The target was the CRISPR system Cms protein Csm2 from a Chloroflexota bacterium.

Target sequence: MMQQQNRDRPRQGGGFYQPDTRTDFRFDDKYLKGGYFSDAKRENLRPELLDTVAMDVAKRLINSGINSYQLRRFYNQVRAIERSVGTQRSFEAAKADIVALKSAVAYQVGRGLVREDFKRFIDRNADLAKENADNLTRGFIPHFGAVLGFFVYLKPDERGFDRRR

Starting minibinder sequence: MSPELRRRLEEAAERLREQLSLARAARRTGGNREAIDRVVAATDAFLDALGELTEEEAAEFYRSLQ

This is the structural model for those sequences.
């Protein structure tokens, strides 16, 4: 049962500071509704995707139990796909690799290595990123990088997840 | 953990916080990619420093982080 929760969290015991990783954010049909850009020419990234939304996503992922190594690894995969476009192959040829991110995360969920929330994150971003190169390079990548930064900065005491795996 | 490693960790965490703040300030311009690349670099530096800790030391550091 939800009880009266003050904002003055106890600072004794395990530490004098615990980052607030609580969030009401959930991956639903509102996440990235309308895409990454506020304009049809894709010139203006929605500013919240590097700020409040990125922080909420990071908090959700922390609470889902993914570790920073897994998160960084997927970020590296996305950056590798981007680097291949224009130097080695067209964006159209790279779409299969973007879609394959969805298969890779589904496989990890099926093996119990990552949680469903990370799959929801990857699925929505991959669906947008496969639509055009701007979504990949100026939408997904900066959004994911911000999520990664907040995730690592806010990561709580690792008692529960990483040490038990 | 040594006092020197703790100071290095605190500086790396502060550096990451600073880069996140700068990226939020730059989010409406064409500099978003460069700002986020600096966030990721600061993230990597912090992760590298954390990797020098045992799991117990890392848990203690995060409990003490302001």

Every structure described here, and every gain, loss or tie in binding, was computed rather than measured.

Ala13Arg, in the binder's first helix, was predicted to weaken binding greatly. The alanine had only grazed the target's Tyr153, and with the long, charged arginine in its place the binder could not be placed reliably on the target. No contacts were available to explain the loss, and the starting sequence remained the working design.

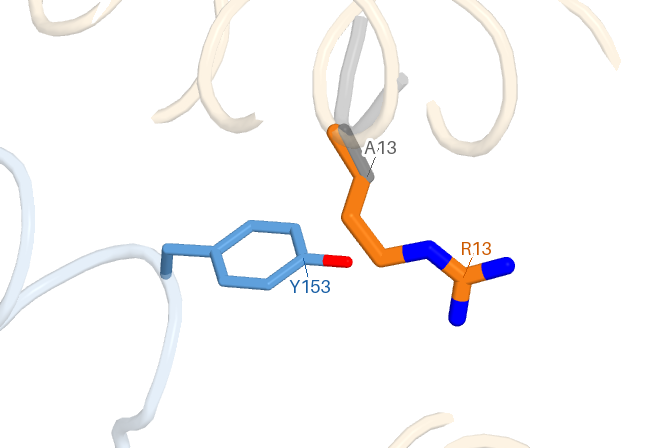
Ala13Arg beside target Tyr153, with the old side chain in gray, the new one in orange and the target's residues in blue. The close-ups each come from a single predicted structure, whose polar contacts are dashed; the text follows the consensus of the predictions, so the two can differ.

The Glu60Leu design was modelled as a better binder than the starting sequence and became the working design. Neither side chain at this third-helix position kept a steady hold on the target, and elsewhere binder Leu16 lost its contact with target Val152, so the interface did not explain the gain. Exchanging an acid for a nonpolar residue may have acted within the binder itself.

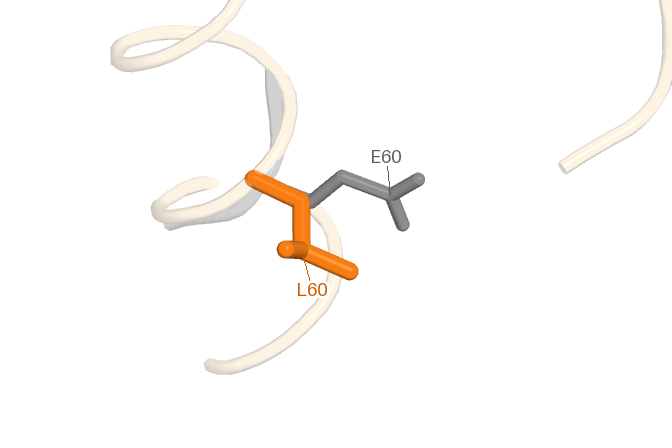
Glu60Leu, with no target residue near enough to be drawn.

Between Glu10Ala and the working design, the predicted advantage lay heavily with the working design. Position 10, in the first helix, had no lasting target contact before or after, yet the binder shifted. It gained some packing, including its Leu47 against target Arg72, while its Tyr62 lost both a hydrogen bond to the backbone of target Val152 and contact with target Lys155. The harm appeared to be indirect.

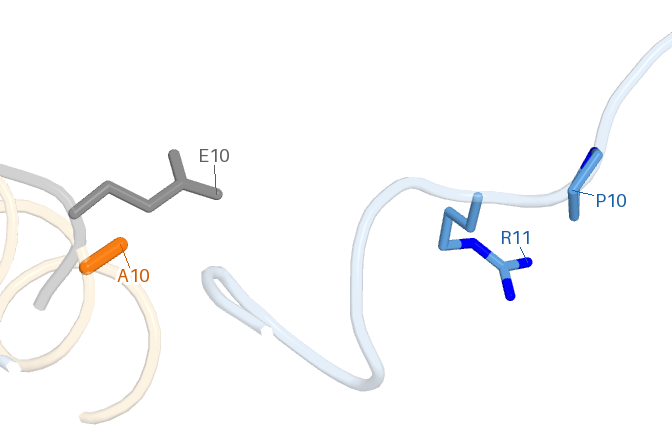
Glu10Ala with target Pro10 and Arg11.

Ala13Arg, now made in the presence of Leu60, was predicted to strengthen binding. Where alanine had scarcely reached target Tyr153, arginine lay against that residue and hydrogen-bonded to its backbone, a suitable role for a side chain with a hydrocarbon stem and a donor-rich tip. The binder shifted, bringing its Leu16 back to target Val152 and its Val40 onto target Gly145. Since the same replacement had fared badly with Glu60, its value appeared to depend on position 60. The working design now carried Ala13Arg/Glu60Leu.

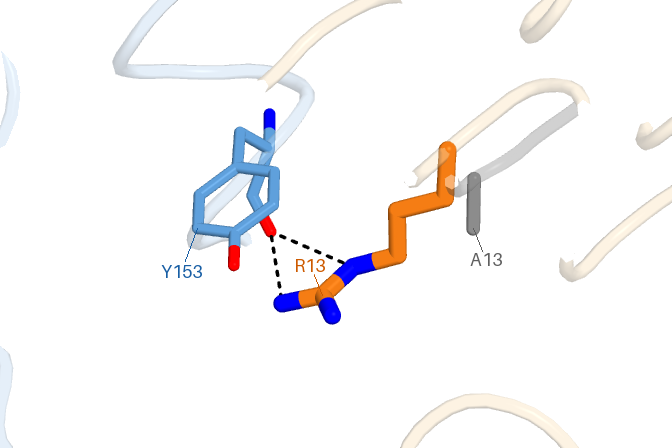
Ala13Arg with target Tyr153.

The Leu50Gln design was computed to bind about as well as the working design and was not carried forward. The binder's Leu50, in the second helix, had no regular partner on the target, and glutamine only brushed target Val152. As the pose shifted, binder Tyr62 met target Asp157 and binder Glu55 left target Phe161, changes that may have offset each other.

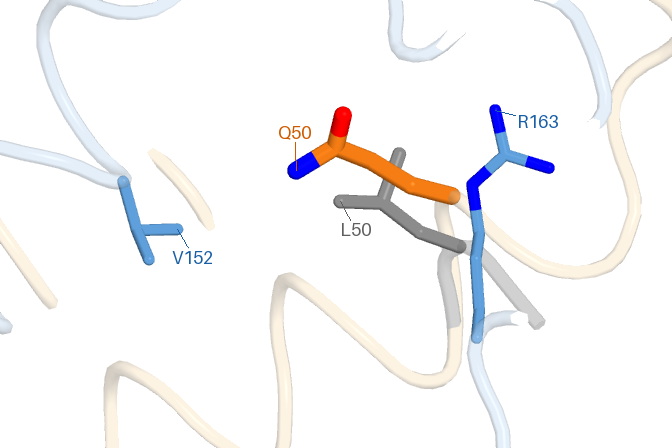
Binder Leu50Gln with target Val152 and Arg163.

When Asp44Lys was compared with the working design, the prediction strongly favored the working design. Asp44, in the binder's second helix, had formed a salt bridge with target Arg72, whereas the lysine design had no dependable bound arrangement. Reversing the charge probably turned an attraction into a repulsion between two cations.

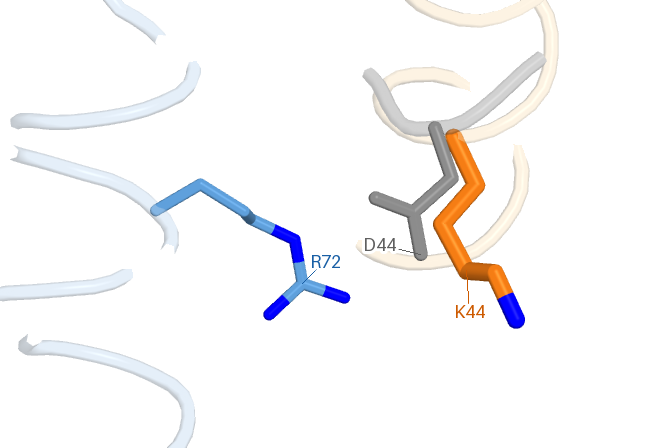
Asp44Lys with target Arg72.

Arg63Thr was expected to weaken binding sharply. Neither residue at this third-helix position engaged the target steadily, but the binder moved: its Leu16 exchanged target Val152 for Gly149, and its Asn32 parted from target Leu45. Threonine branches close to the backbone and suits helices less well than arginine, so a disturbed helix was one possible cause.

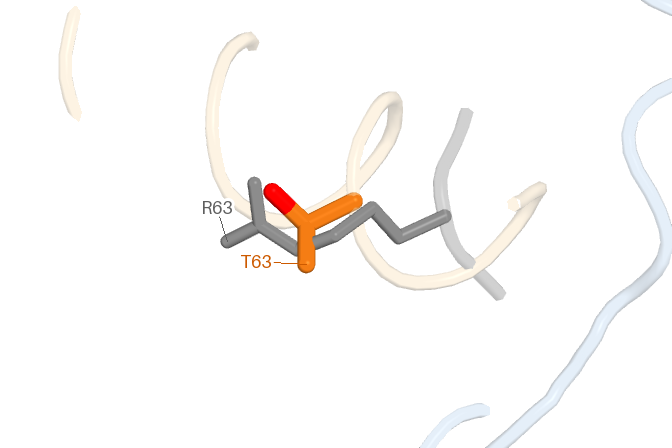
Arg63Thr, with no target residue within drawing range.

The Asn32Tyr design was modelled as a much poorer binder than the working design. Asn32, in the second helix, had rested against target Leu45 and Leu50, and tyrosine kept both while adding target Pro47. In the shifted pose, however, the neighboring binder Arg33 lost its hydrogen bond to the backbone of target Thr137 and its packing with target Ile141. Accommodating the ring seemed to cost more than the added contact returned.

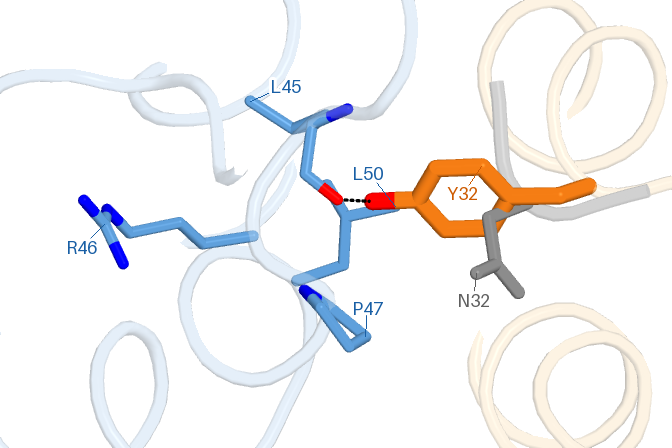
Asn32Tyr with target Leu45, Arg46, Pro47 and Leu50.

Set against Phe61Asn, the working design held a large advantage in predicted binding. Phe61, in the third helix, had made no sustained contact with the target, and the asparagine design gave no trustworthy complex, so the contacts offered no explanation. A large aromatic residue can help hold a helical bundle together, and a small polar amide may have been unable to do so.

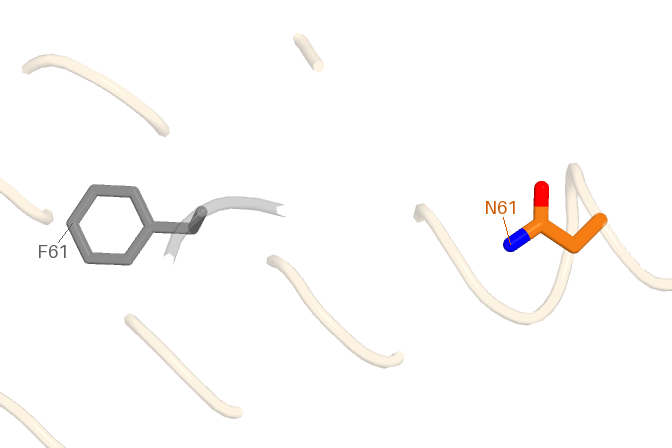
Phe61Asn, with no target residue close enough to show.

The prediction for Leu16Gln was a large loss of binding. From the first helix, Leu16 had packed against target Val152 and Tyr153. Glutamine hardly reached either, and the binder adopted a different pose. The two side chains are similar in size, which suggested that the polar amide was a poor match for this largely nonpolar patch.

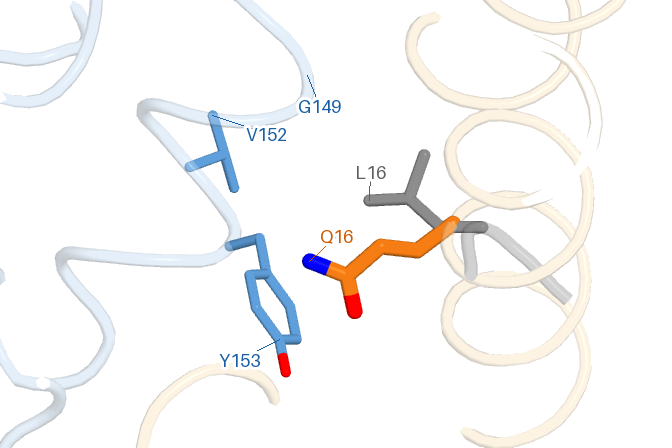
Leu16Gln with target Gly149, Val152 and Tyr153.

The Ile36Pro design was computed to be a far worse binder than the working design. Ile36, in the second helix, had fitted among target Leu50, Pro142, Gly145 and Ala146. In a different pose, proline touched target Leu45, Leu50 and Pro142 but no longer reached Gly145 or Ala146. Proline also lacks the backbone amide hydrogen used in helical bonding, so distortion may have compounded the poorer fit.

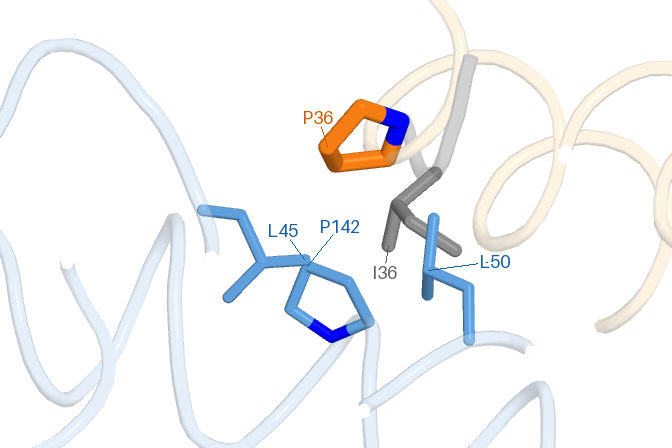
Ile36Pro with target Leu45, Leu50 and Pro142.

Between Arg33Phe and the working design, predicted binding favored the working design by a wide margin. Although it lay near the like charge of target Arg79, this second-helix arginine had formed a salt bridge with target Glu82, hydrogen-bonded to the backbone of Thr137 and leaned on Ile141. Phenylalanine lay against target Arg138 and Pro142 instead, and binder Asn32 lost its packing. The missing polar interactions probably outweighed any relief from repulsion.

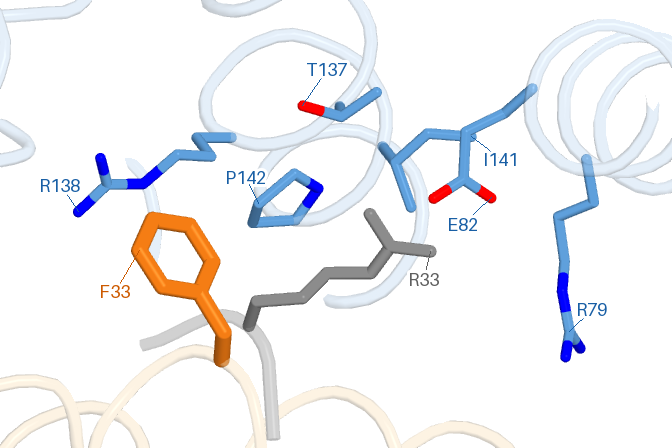
Arg33Phe with target Arg79, Glu82, Thr137, Arg138, Ile141 and Pro142.

Leu16Ser was predicted to weaken binding severely. In place of leucine's packing against target Val152 and Tyr153, serine made only a glancing contact with Val152, and the binder sat differently. Together with the glutamine design, this implied that position 16 needed nonpolar bulk, which neither a short nor a longer polar side chain supplied.

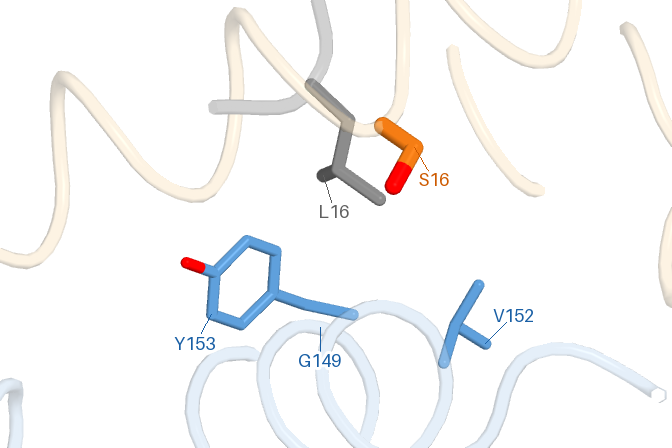
Leu16Ser with target Gly149, Val152 and Tyr153.

The Gly51Trp design was modelled as binding much less well than the working design. Gly51, in the second helix, had been just within reach of target Arg163. Tryptophan found target Tyr69, but the binder shifted, separating its Asn32, Arg33 and Glu55 from target Leu45, Ile141 and Phe161, respectively. As at position 32, a large ring appeared to gain a local contact at the expense of established ones.

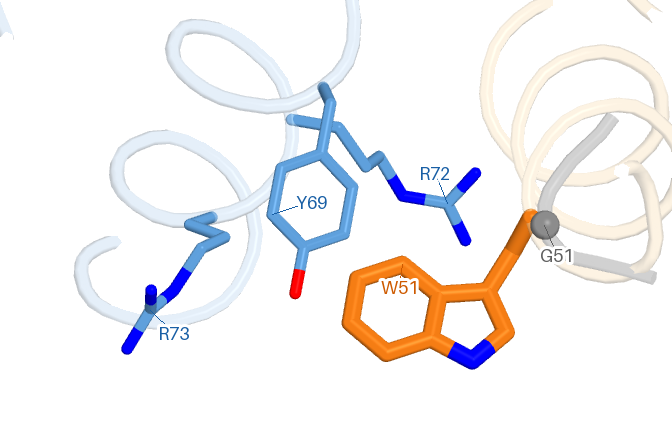
Gly51Trp with target Tyr69, Arg72 and Arg73.

Against Gln66Leu, the computed advantage went overwhelmingly to the working design. Gln66, in the loop at the binder's C terminus, had only skimmed target Gln18 and Pro19, yet the leucine design could not be positioned with confidence. Such faint contacts did not account for so large an effect.

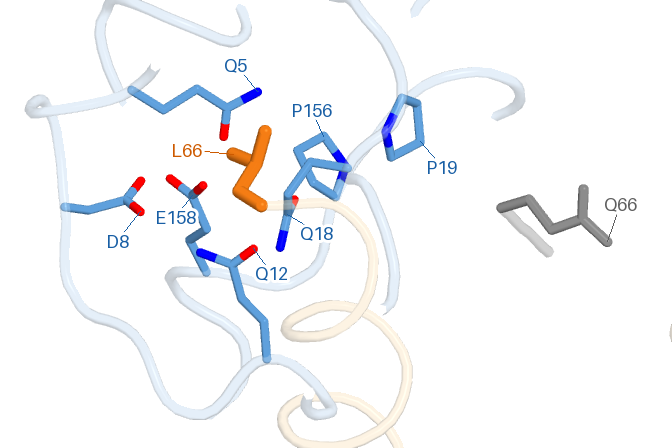
Gln66Leu with nearby target residues, including Gln18, Pro19, Pro156 and Glu158.

Tyr62Leu was expected to reduce binding greatly. Tyr62, in the third helix, had lain against target Lys155, and with leucine no reliable pose emerged. An aromatic ring offers a broad face to the hydrocarbon chain of a lysine, and the shorter, branched leucine may have been unable to reproduce that fit.

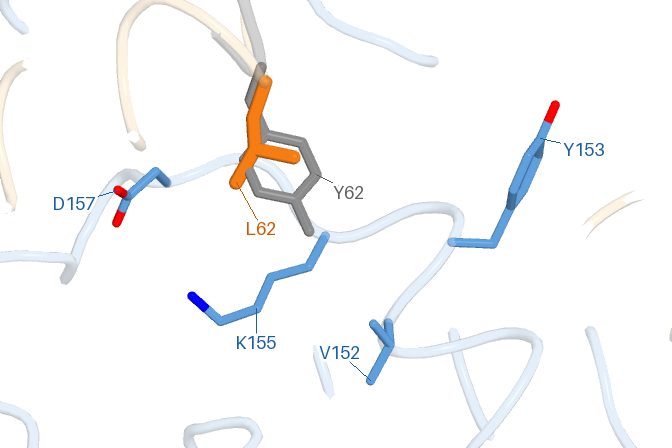
Tyr62Leu with target Val152, Tyr153, Lys155 and Asp157.

The Leu50Val design was predicted to be a far weaker binder than the working design. The binder's Leu50 had no persistent target contact, and the placement of the valine design was uncertain. Because glutamine had been tolerated here, reduced hydrophobicity was an unlikely cause. Valine's shorter reach, or its branching next to the helical backbone, fitted both results better.

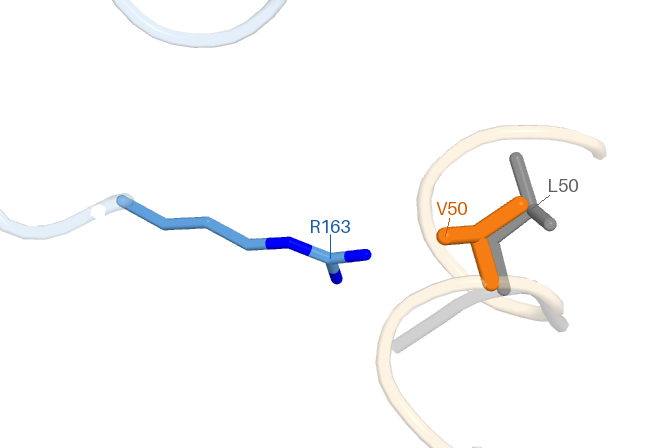
Binder Leu50Val with target Arg163.

When Ile36Phe was weighed against the working design, modelled binding strongly favored the working design. The binder's isoleucine had sat among target Leu50, Pro142, Gly145 and Ala146, whereas the phenylalanine design found no well-defined position. Glycine and alanine let a partner come close to the target's backbone, and a larger, rigid ring may not have fitted there. Taken with the proline design, this pointed to a site selective for shape as well as nonpolar character.

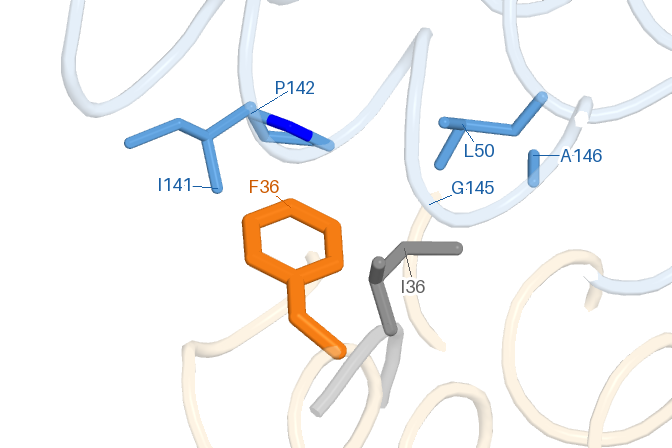
Ile36Phe with target Leu50, Ile141, Pro142, Gly145 and Ala146.

Thr43Met was predicted to cause a steep drop in binding. Thr43, in the binder's second helix, had nestled against target Leu148 and Val152, whereas methionine yielded no convincing complex. The longer side chain may have lacked room where the binder and target helices met.

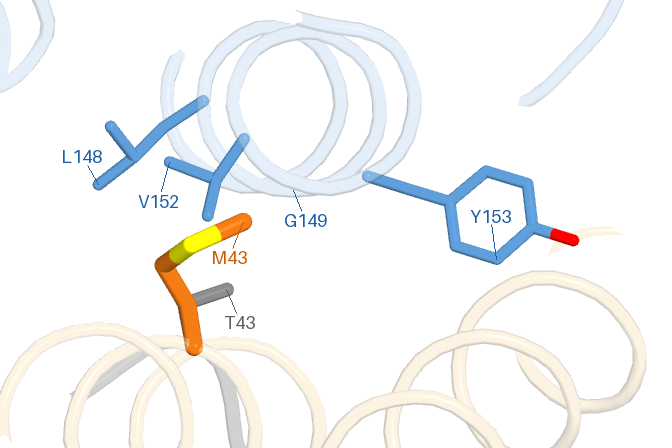
Thr43Met with target Leu148, Gly149, Val152 and Tyr153.

The best design overall was Ala13Arg/Glu60Leu. It was predicted to bind better than the starting sequence, and its interface was modelled with confidence.

Final minibinder sequence: MSPELRRRLEEARERLREQLSLARAARRTGGNREAIDRVVAATDAFLDALGELTEEEAALFYRSLQ

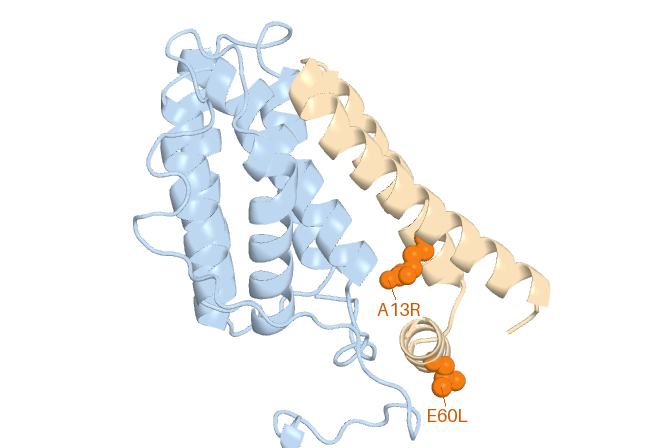
The whole final complex, with the target in pale blue, the binder in pale orange and the side chains introduced by Ala13Arg/Glu60Leu as orange spheres.

The predictions favored a binder that laid mostly nonpolar side chains of moderate size along the helical stretch of the target from Pro142 to Tyr153. From the binder's first helix, Leu16 and Leu20 together covered target Gly149, Phe150, Val152 and Tyr153, with binder Arg13 and Arg17 also resting on that tyrosine. From the second helix, Ile36 fitted between target Leu50 and the small Gly145 and Ala146, binder Val40 met target Tyr75 and Gly145, and binder Thr43, Phe46 and Leu47 gathered around target Val152. The replacements pointed to nonpolar bulk at position 16, an isoleucine-like shape at 36, compact side chains at 32 and 43, and an aromatic ring at 62 against target Lys155. Arginine at 13, with its hydrogen bond to the target's backbone, was favored with leucine at 60 but not with glutamate there.

Around this center, the modelled interface paired opposite charges: binder Arg24 and Arg33 with target Asp51 and Glu82, and binder Asp37, Asp44 and Glu55 with target Arg79, Arg72 and Arg163, respectively. Of these, only positions 33 and 44 were varied, and the original charged residue was much preferred at both.

The predictions argued against polar residues at binder position 16, a positive charge at 44, proline at 36, methionine at 43, and aromatic rings at 32, 33, 36 or 51. They also favored keeping the binder's Glu10, Phe61, Arg63 and Gln66 and avoiding valine at its position 50, a reminder that a residue with little or no target contact was not necessarily free to change.